Researcher: How does a nanobody grip a helix where greasy leucines sit among arginines and lysines? The target is tRNA 2-thiouridine synthesizing protein A from Hyphomicrobiales.

Target sequence: MAVKRRMAALLPVAGQGAYDTGMKTIPLDLRGLKCPLPVLRVRKALGEAAAGSLLVVECTDPLTSIDLPNLIRETGDAIESRPGEGPVLVFHIRKTASADPREPTP

Starting nanobody: QVQLQESGGGLEQAGDSLRLSCAASGLTVSTYDMGWFRQAPGKEREFVAYIDAKGGWTYYTNSVKGRFTISRDNAKNTVYLQMNSLKPEDTAVYYCARDRPSIYPSGDFDFDYWGQGTQVTVSS

Computed backbone of the complex, before any changes:
């Protein structure tokens, strides 16, 4: 039987750090998407995100455990949390304020 | 009136090459991310290729990587899909599409304008 969700579980995690810094939290629901679509969507979101923003990315394609870290290494942003166990892989990706300039390459 | 018009489809043999064109009107292709999708009979539409407006990066589905190339000619306001080493599995209607300008606040994969499609048939 599906576990009922509590109202407290639906409340946003207290983003004291995000509010204190003015950072945004950007949810990206990429479950069901297969390579390379999750990478494409994360790259686009990082291009739109202000420095200091946190992307909370939900994926189900196991290749994202390789492809997303590779993308973030290329962009110079940061992965602050990688997925644990379970069918949904959750990444916390921080848009950095001072990522090195890079030529855009696929 | 935004319109995307695909052309260049046809009947090809395995191993042949074909270039599809997507001519745009009512939008400037160089300012938008653009993609190609395809739909085989009885199957869901699937992603094929993507080109970024500003960054120049491209992405491909695994089954076409190394064989297909997406490109853009801004002077002609046209997006291309060069299809080399065609296989019978490439048989589908091919669609050109414009990605929406922003994915905030949703991460949904949703292209907001689509062409009518052009048929590509590859015989063995």

Modeller: Every structure and outcome here comes from computational prediction, with nothing measured in an assay. Numbering is sequential along each chain, with no antibody scheme. Initially the binder's Phe47, Tyr50, Trp57, Tyr59 and Phe109 cover a patch around target Leu37 and Leu40, while its Asp33 and Asp99 form salt bridges with target Lys44. This design is our first reference.

Researcher: Round one mutates the binder with serine in place of Gly55, which grazes target Pro104, and phenylalanine in place of Tyr104, which packs on target Ile26 and Glu48 and hydrogen-bonds to the backbone there.

Modeller: Predicted binding is essentially unchanged, so the reference stays. Phe104, lacking the hydroxyl, has no lasting contact, and Ser55 only brushes the target's tail. The pose shifts, and target Lys44 trades binder Asp99 for Asp52, which may compensate.

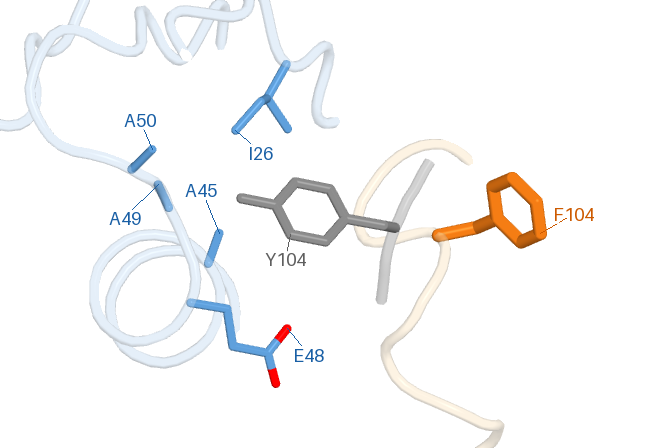
Phenylalanine in place of Tyr104 near target Ile26 and Glu48, with the old side chain gray, the new one orange and target residues blue. These views use one predicted model apiece and draw its polar contacts as dashes; the text follows the consensus of the predictions, so the two can differ.

Researcher: What about tryptophan in place of Asp33, the partner of target Lys44, with isoleucine in place of Gly107, which skims target Pro27 through Leu30?

Modeller: That is expected to hurt, and no reliable pose emerges. Losing a salt bridge and adding bulk are both plausible causes.

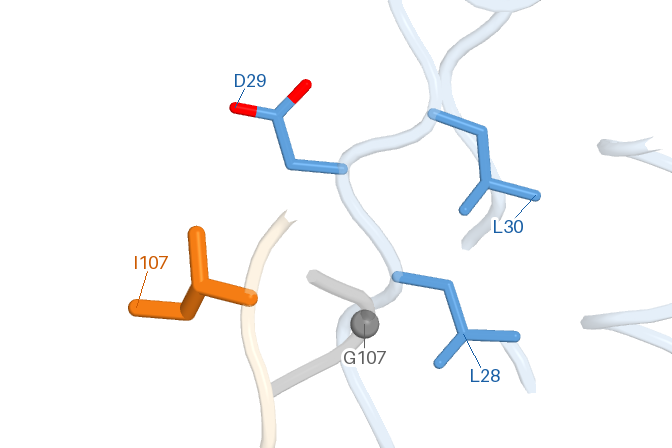
Isoleucine in place of Gly107, laid onto the earlier pose beside target Leu28, Asp29 and Leu30.

Researcher: In CDR3, Ser102 hydrogen-bonds to target Glu48, and Ile103 lies against target Arg41, Lys44 and Ala45. Suppose we put tyrosine in place of Ser102 and aspartate in place of Ile103.

Modeller: Predicted binding is about level, and neither is kept. Asp103 makes no sustained contact, but Tyr102 settles against target Arg41 and Lys44, perhaps taking over the isoleucine's job.

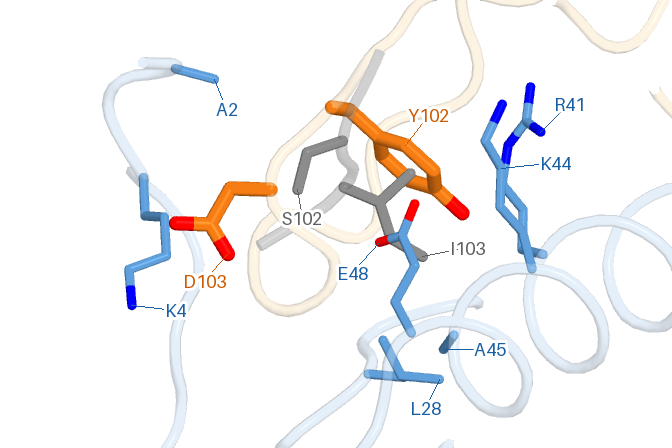
Tyrosine in place of Ser102 and aspartate in place of Ile103, near target Arg41, Lys44 and Glu48.

Researcher: And glycine in place of that same Ile103, with serine in place of Gly56, which has no regular target contact?

Modeller: The pair is expected neither to help nor to hurt, so the reference stands. Gly103 just grazes target Glu48, Ser56 stays free, and binder Trp57 gains packing on target Lys44. The isoleucine appears dispensable when the pose can adjust.

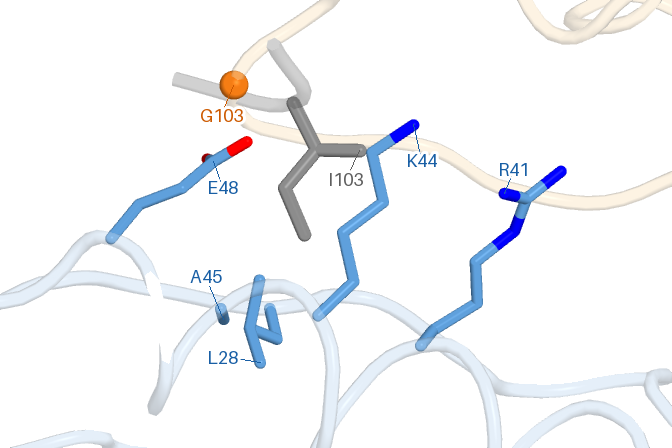
Glycine in place of Ile103, with target Arg41, Lys44, Ala45 and Glu48.

Researcher: Staying in CDR2, take proline in place of Gly56 and phenylalanine in place of Tyr50, which rests on target Leu40.

Modeller: This is expected to be a much weaker binder, with no trustworthy pose. Proline restricts the backbone far more than glycine or serine and may distort the loop, though this round cannot separate the mutations.

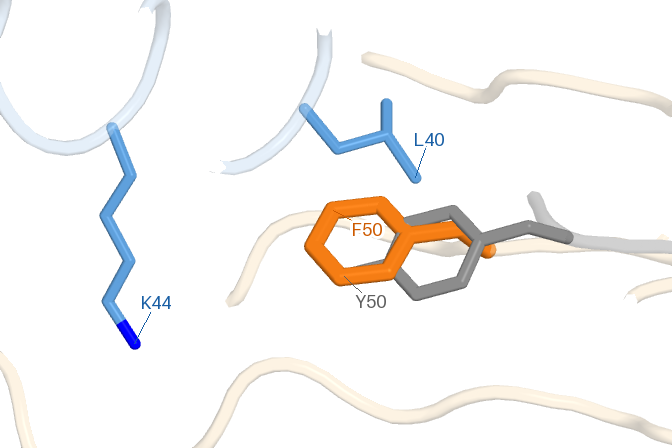
Phenylalanine in place of Tyr50, with target Leu40 and Lys44.

Researcher: Then pair phenylalanine in place of Tyr50 with threonine in place of Ser106, which has no stable target contact.

Modeller: Predicted binding is much the same, and the reference holds. Phe50 still covers target Leu40, while Thr106 brushes target Pro27. The ring seems sufficient at position 50, which points toward proline as the previous round's problem.

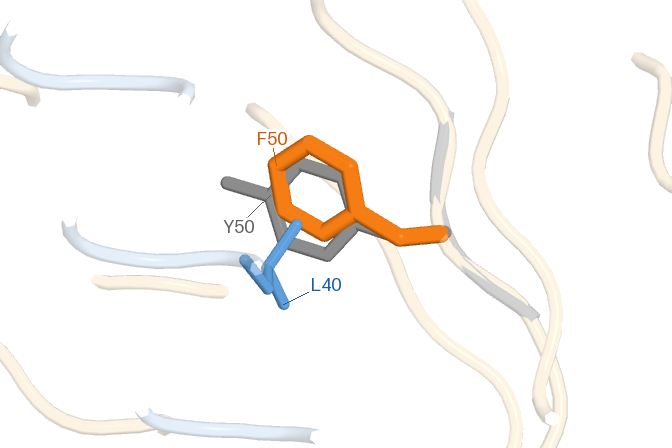
Phenylalanine in place of Tyr50 beside target Leu40, with the old binder laid onto the new pose.

Researcher: Binder Trp57 packs on target Leu40 and Arg43, and Phe109 on target Leu33, Leu37, Leu40 and Arg41. What happens with aspartate in place of Trp57 and glutamate in place of Phe109?

Modeller: They are predicted to diminish binding, and the complex cannot be placed with confidence. Acids might suit the arginines, but they are probably poor cover for the leucines.

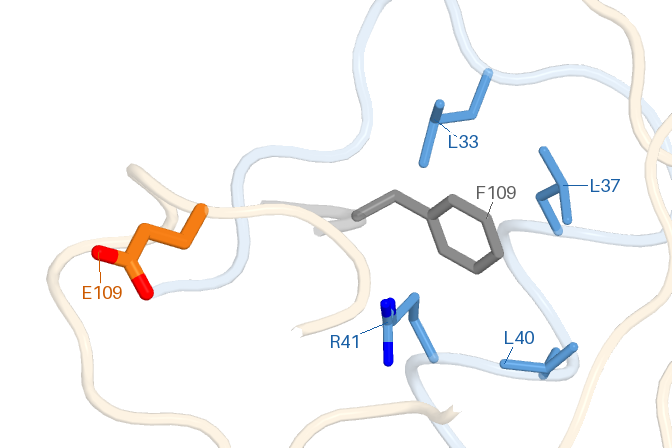
Glutamate in place of Phe109, laid onto the earlier pose among target Leu33, Leu37, Leu40 and Arg41.

Researcher: How about leucine in place of Trp57, plus alanine in place of Tyr104, the ring against target Ile26 and Glu48?

Modeller: Predicted binding is reduced, again without a dependable pose. Removing two large rings together may cost too much packing, though neither can be singled out.

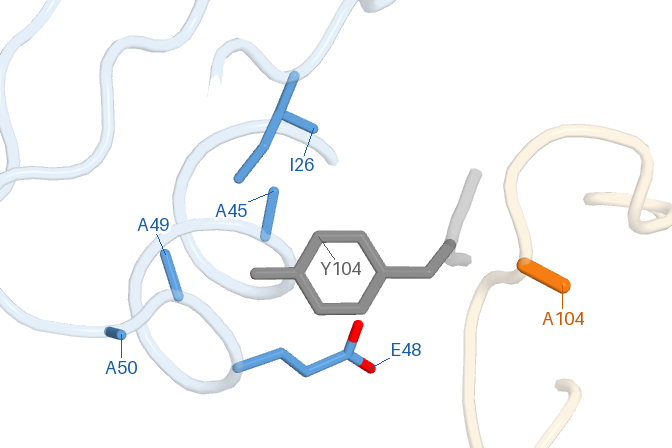
Alanine in place of Tyr104, laid onto the earlier pose near target Ile26, Glu48 and Ala49.

Researcher: Next comes glutamate in place of Asp52, which has no steady partner, and tyrosine in place of Gly107, which barely reaches the target's strand.

Modeller: This is expected to be a stronger binder and becomes the reference. The longer Glu52 forms a salt bridge with target Arg43, and Tyr107 lies along target Ile26, Pro27 and Leu28. Either gain could outweigh the packing that binder Trp57 loses as the pose shifts.

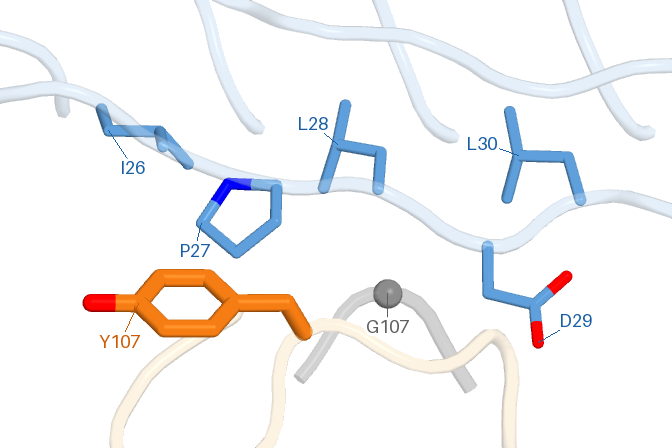
Tyrosine in place of Gly107, alongside target Ile26, Pro27 and Leu28.

Researcher: At those same positions, what do lysine in place of Glu52 and isoleucine in place of Tyr107 do?

Modeller: They are expected to hurt badly. Lys52 pairs with target Glu103 but sits near the like charge of target Lys44, and Ile107 touches target Ala9 instead of the strand. Repulsion and lost ring packing probably both count.

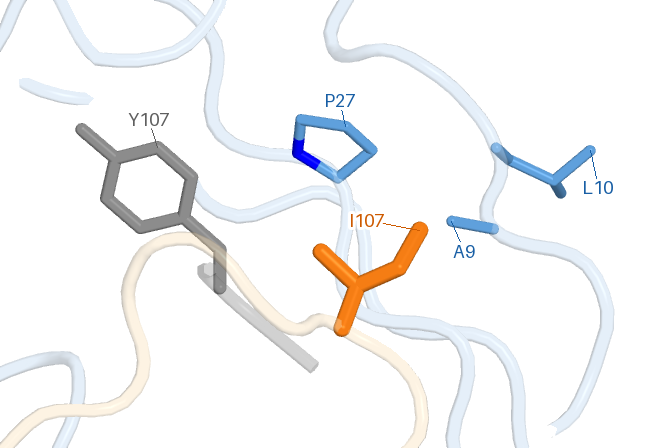
Isoleucine in place of Tyr107 near target Ala9, Leu10 and Pro27, with the old binder laid onto the new pose.

Researcher: Consider asparagine in place of Tyr107, on that strand, with leucine in place of Pro101, which lightly touches target Lys44 and Glu48.

Modeller: Predicted binding is reduced, and the nanobody docks differently. Asn107 moves to target Leu33, and Leu101 finds no partner. A small amide may be unable to replace the ring, or CDR3 may need proline's stiffness.

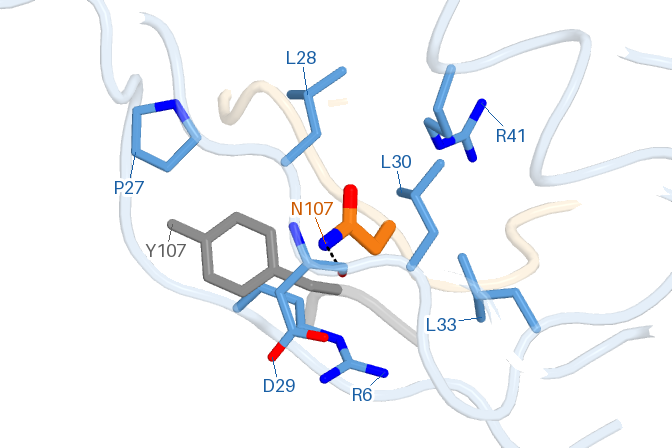
Asparagine in place of Tyr107, with target Pro27, Leu28 and Leu33.

Researcher: What about glycine in place of Pro101, and asparagine in place of Asp110, which grazes target Arg41?

Modeller: The result is expected to be a weaker binder, also in a different pose. Asn110 hydrogen-bonds to target Arg41, and Gly101 skims target Lys44. Both rounds that remove this proline change the docking, suggesting that it shapes the loop.

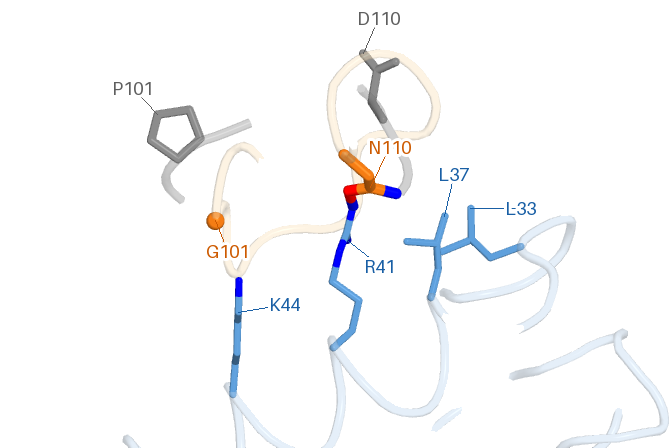
Asparagine in place of Asp110 and glycine in place of Pro101, near target Arg41 and Lys44.

Researcher: Binder Asp108 sits near the like charge of target Asp29. Suppose we use histidine in place of Asp108, with tyrosine in place of Ser102, the partner of target Glu48.

Modeller: Predicted binding is sharply reduced, and no credible pose remains. Tyr102 is tolerated in round three, so histidine or the changed surroundings may be responsible. The contacts cannot tell us.

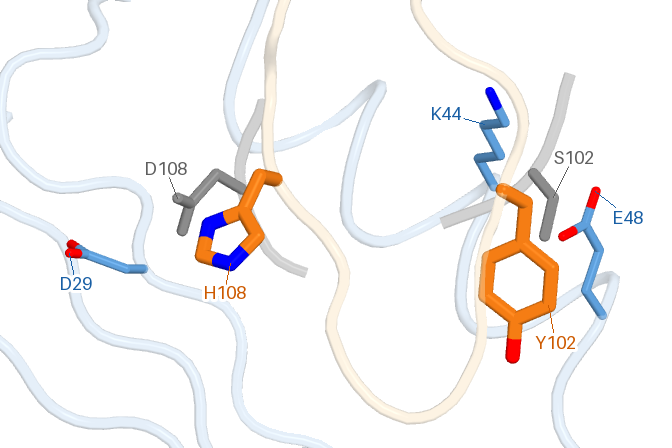
Histidine in place of Asp108 and tyrosine in place of Ser102, with target Asp29, Lys44 and Glu48.

Researcher: And glycine in place of Tyr107, on the strand, with glutamate in place of Phe109, now against target Leu33, Leu37 and Arg41?

Modeller: That combination is predicted to diminish binding. Gly107 loses touch with the target. Glu109 keeps target Leu33 and makes a backbone hydrogen bond with Arg41, but leaves Leu37. The lost aromatic surface is a likely cause.

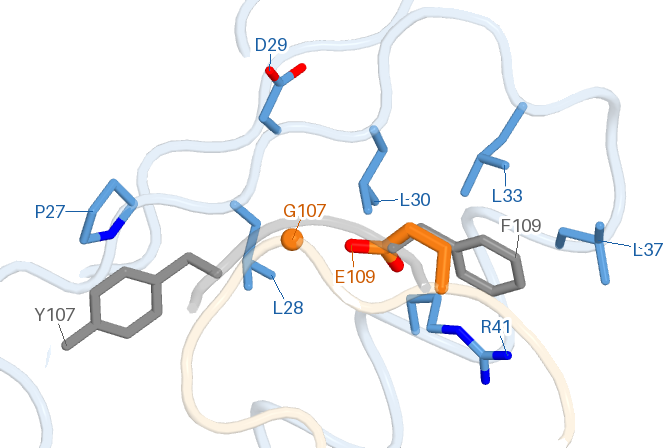
Glutamate in place of Phe109 and glycine in place of Tyr107, with target Pro27, Leu33, Leu37 and Arg41.

Researcher: Back in CDR2, take tyrosine in place of Gly55, currently without a partner, and arginine in place of Trp57, now only brushing target Arg43.

Modeller: These are expected to help, and both enter the reference. Tyr55 packs on Arg102, Glu103 and Pro104 in the target's tail. Arg57 lies against target Arg43 despite their shared charge, while binder Glu52 loses its salt bridge there. The tail packing is a plausible reason, but neither mutation is tested alone.

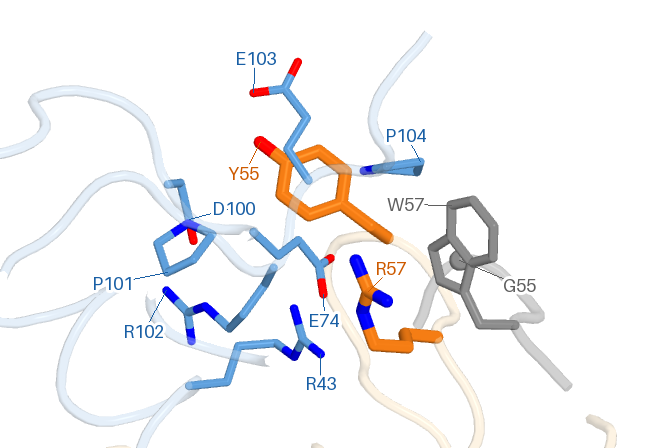
Arginine in place of Trp57 and tyrosine in place of Gly55, with target Arg43, Arg102, Glu103 and Pro104.

Researcher: Binder Asp99 bridges target Arg41 and Lys44, and Tyr104 now touches target Pro12. What follows from glutamate in place of Asp99 and serine in place of Tyr104?

Modeller: Predicted binding is greatly reduced. Glu99 keeps only target Arg41, Ser104 has no lasting contact, and binder Arg100 loses its backbone hydrogen bond with target Lys44. The longer acid may fit poorly, though the missing ring could matter as much.

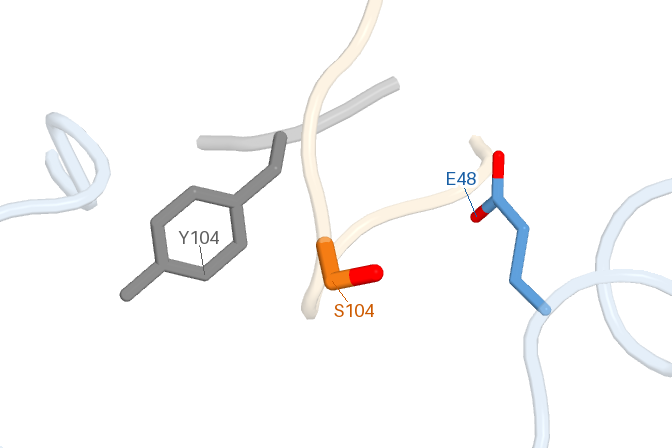
Serine in place of Tyr104 near target Glu48, with the old binder laid onto the new pose.

Researcher: Binder Tyr59 packs on target Pro36 and Leu40 and hydrogen-bonds to Arg43. How does phenylalanine in place of Tyr59 fare, with tyrosine in place of Phe111, which grazes target Arg41?

Modeller: It is expected to be a far weaker binder. Phe59 packs on target Leu40 and Arg43 without the hydrogen bond, and Tyr111 has no steady contact. The hydroxyl may matter in this pose, but earlier rounds lose that bond harmlessly, so the explanation is uncertain.

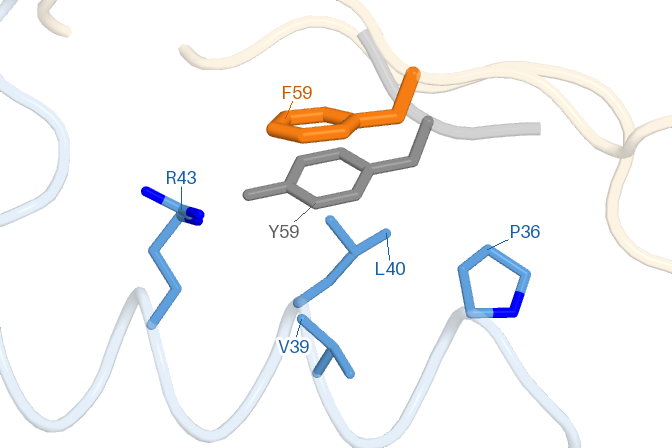
Phenylalanine in place of Tyr59, with target Pro36, Leu40 and Arg43.

Researcher: Which design comes out best overall?

Modeller: The one carrying Glu52, Tyr55, Arg57 and Tyr107. It is expected to be a much stronger binder than the start, with moderate confidence in the modelled interface.

Final nanobody: QVQLQESGGGLEQAGDSLRLSCAASGLTVSTYDMGWFRQAPGKEREFVAYIEAKYGRTYYTNSVKGRFTISRDNAKNTVYLQMNSLKPEDTAVYYCARDRPSIYPSYDFDFDYWGQGTQVTVSS

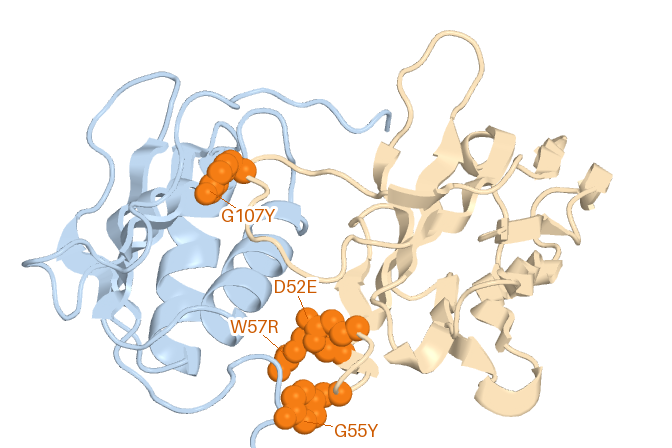
The final complex, with the target pale blue, the binder pale orange and side chains that differ from the start as orange spheres.

Researcher: So what does this target want from a binder?

Modeller: The predictions favor aromatic cover for the target's Leu33, Pro36, Leu37 and Leu40, supplied by binder Phe47, Tyr50, Tyr59 and Phe109. They favor short acids at binder positions 33 and 99, facing target Lys44 and Arg41. At the edges, they favor Tyr107 against target Pro27 and Tyr55 against the tail, accompanied by Glu52 and Arg57. Binder position 103 appears forgiving.

Since the mutations come in pairs, the cautions are inferences: avoid an acid at binder position 109, lysine at 52, proline at 56 and small side chains at 104, and retain Pro101 and the tyrosines at 59 and 107.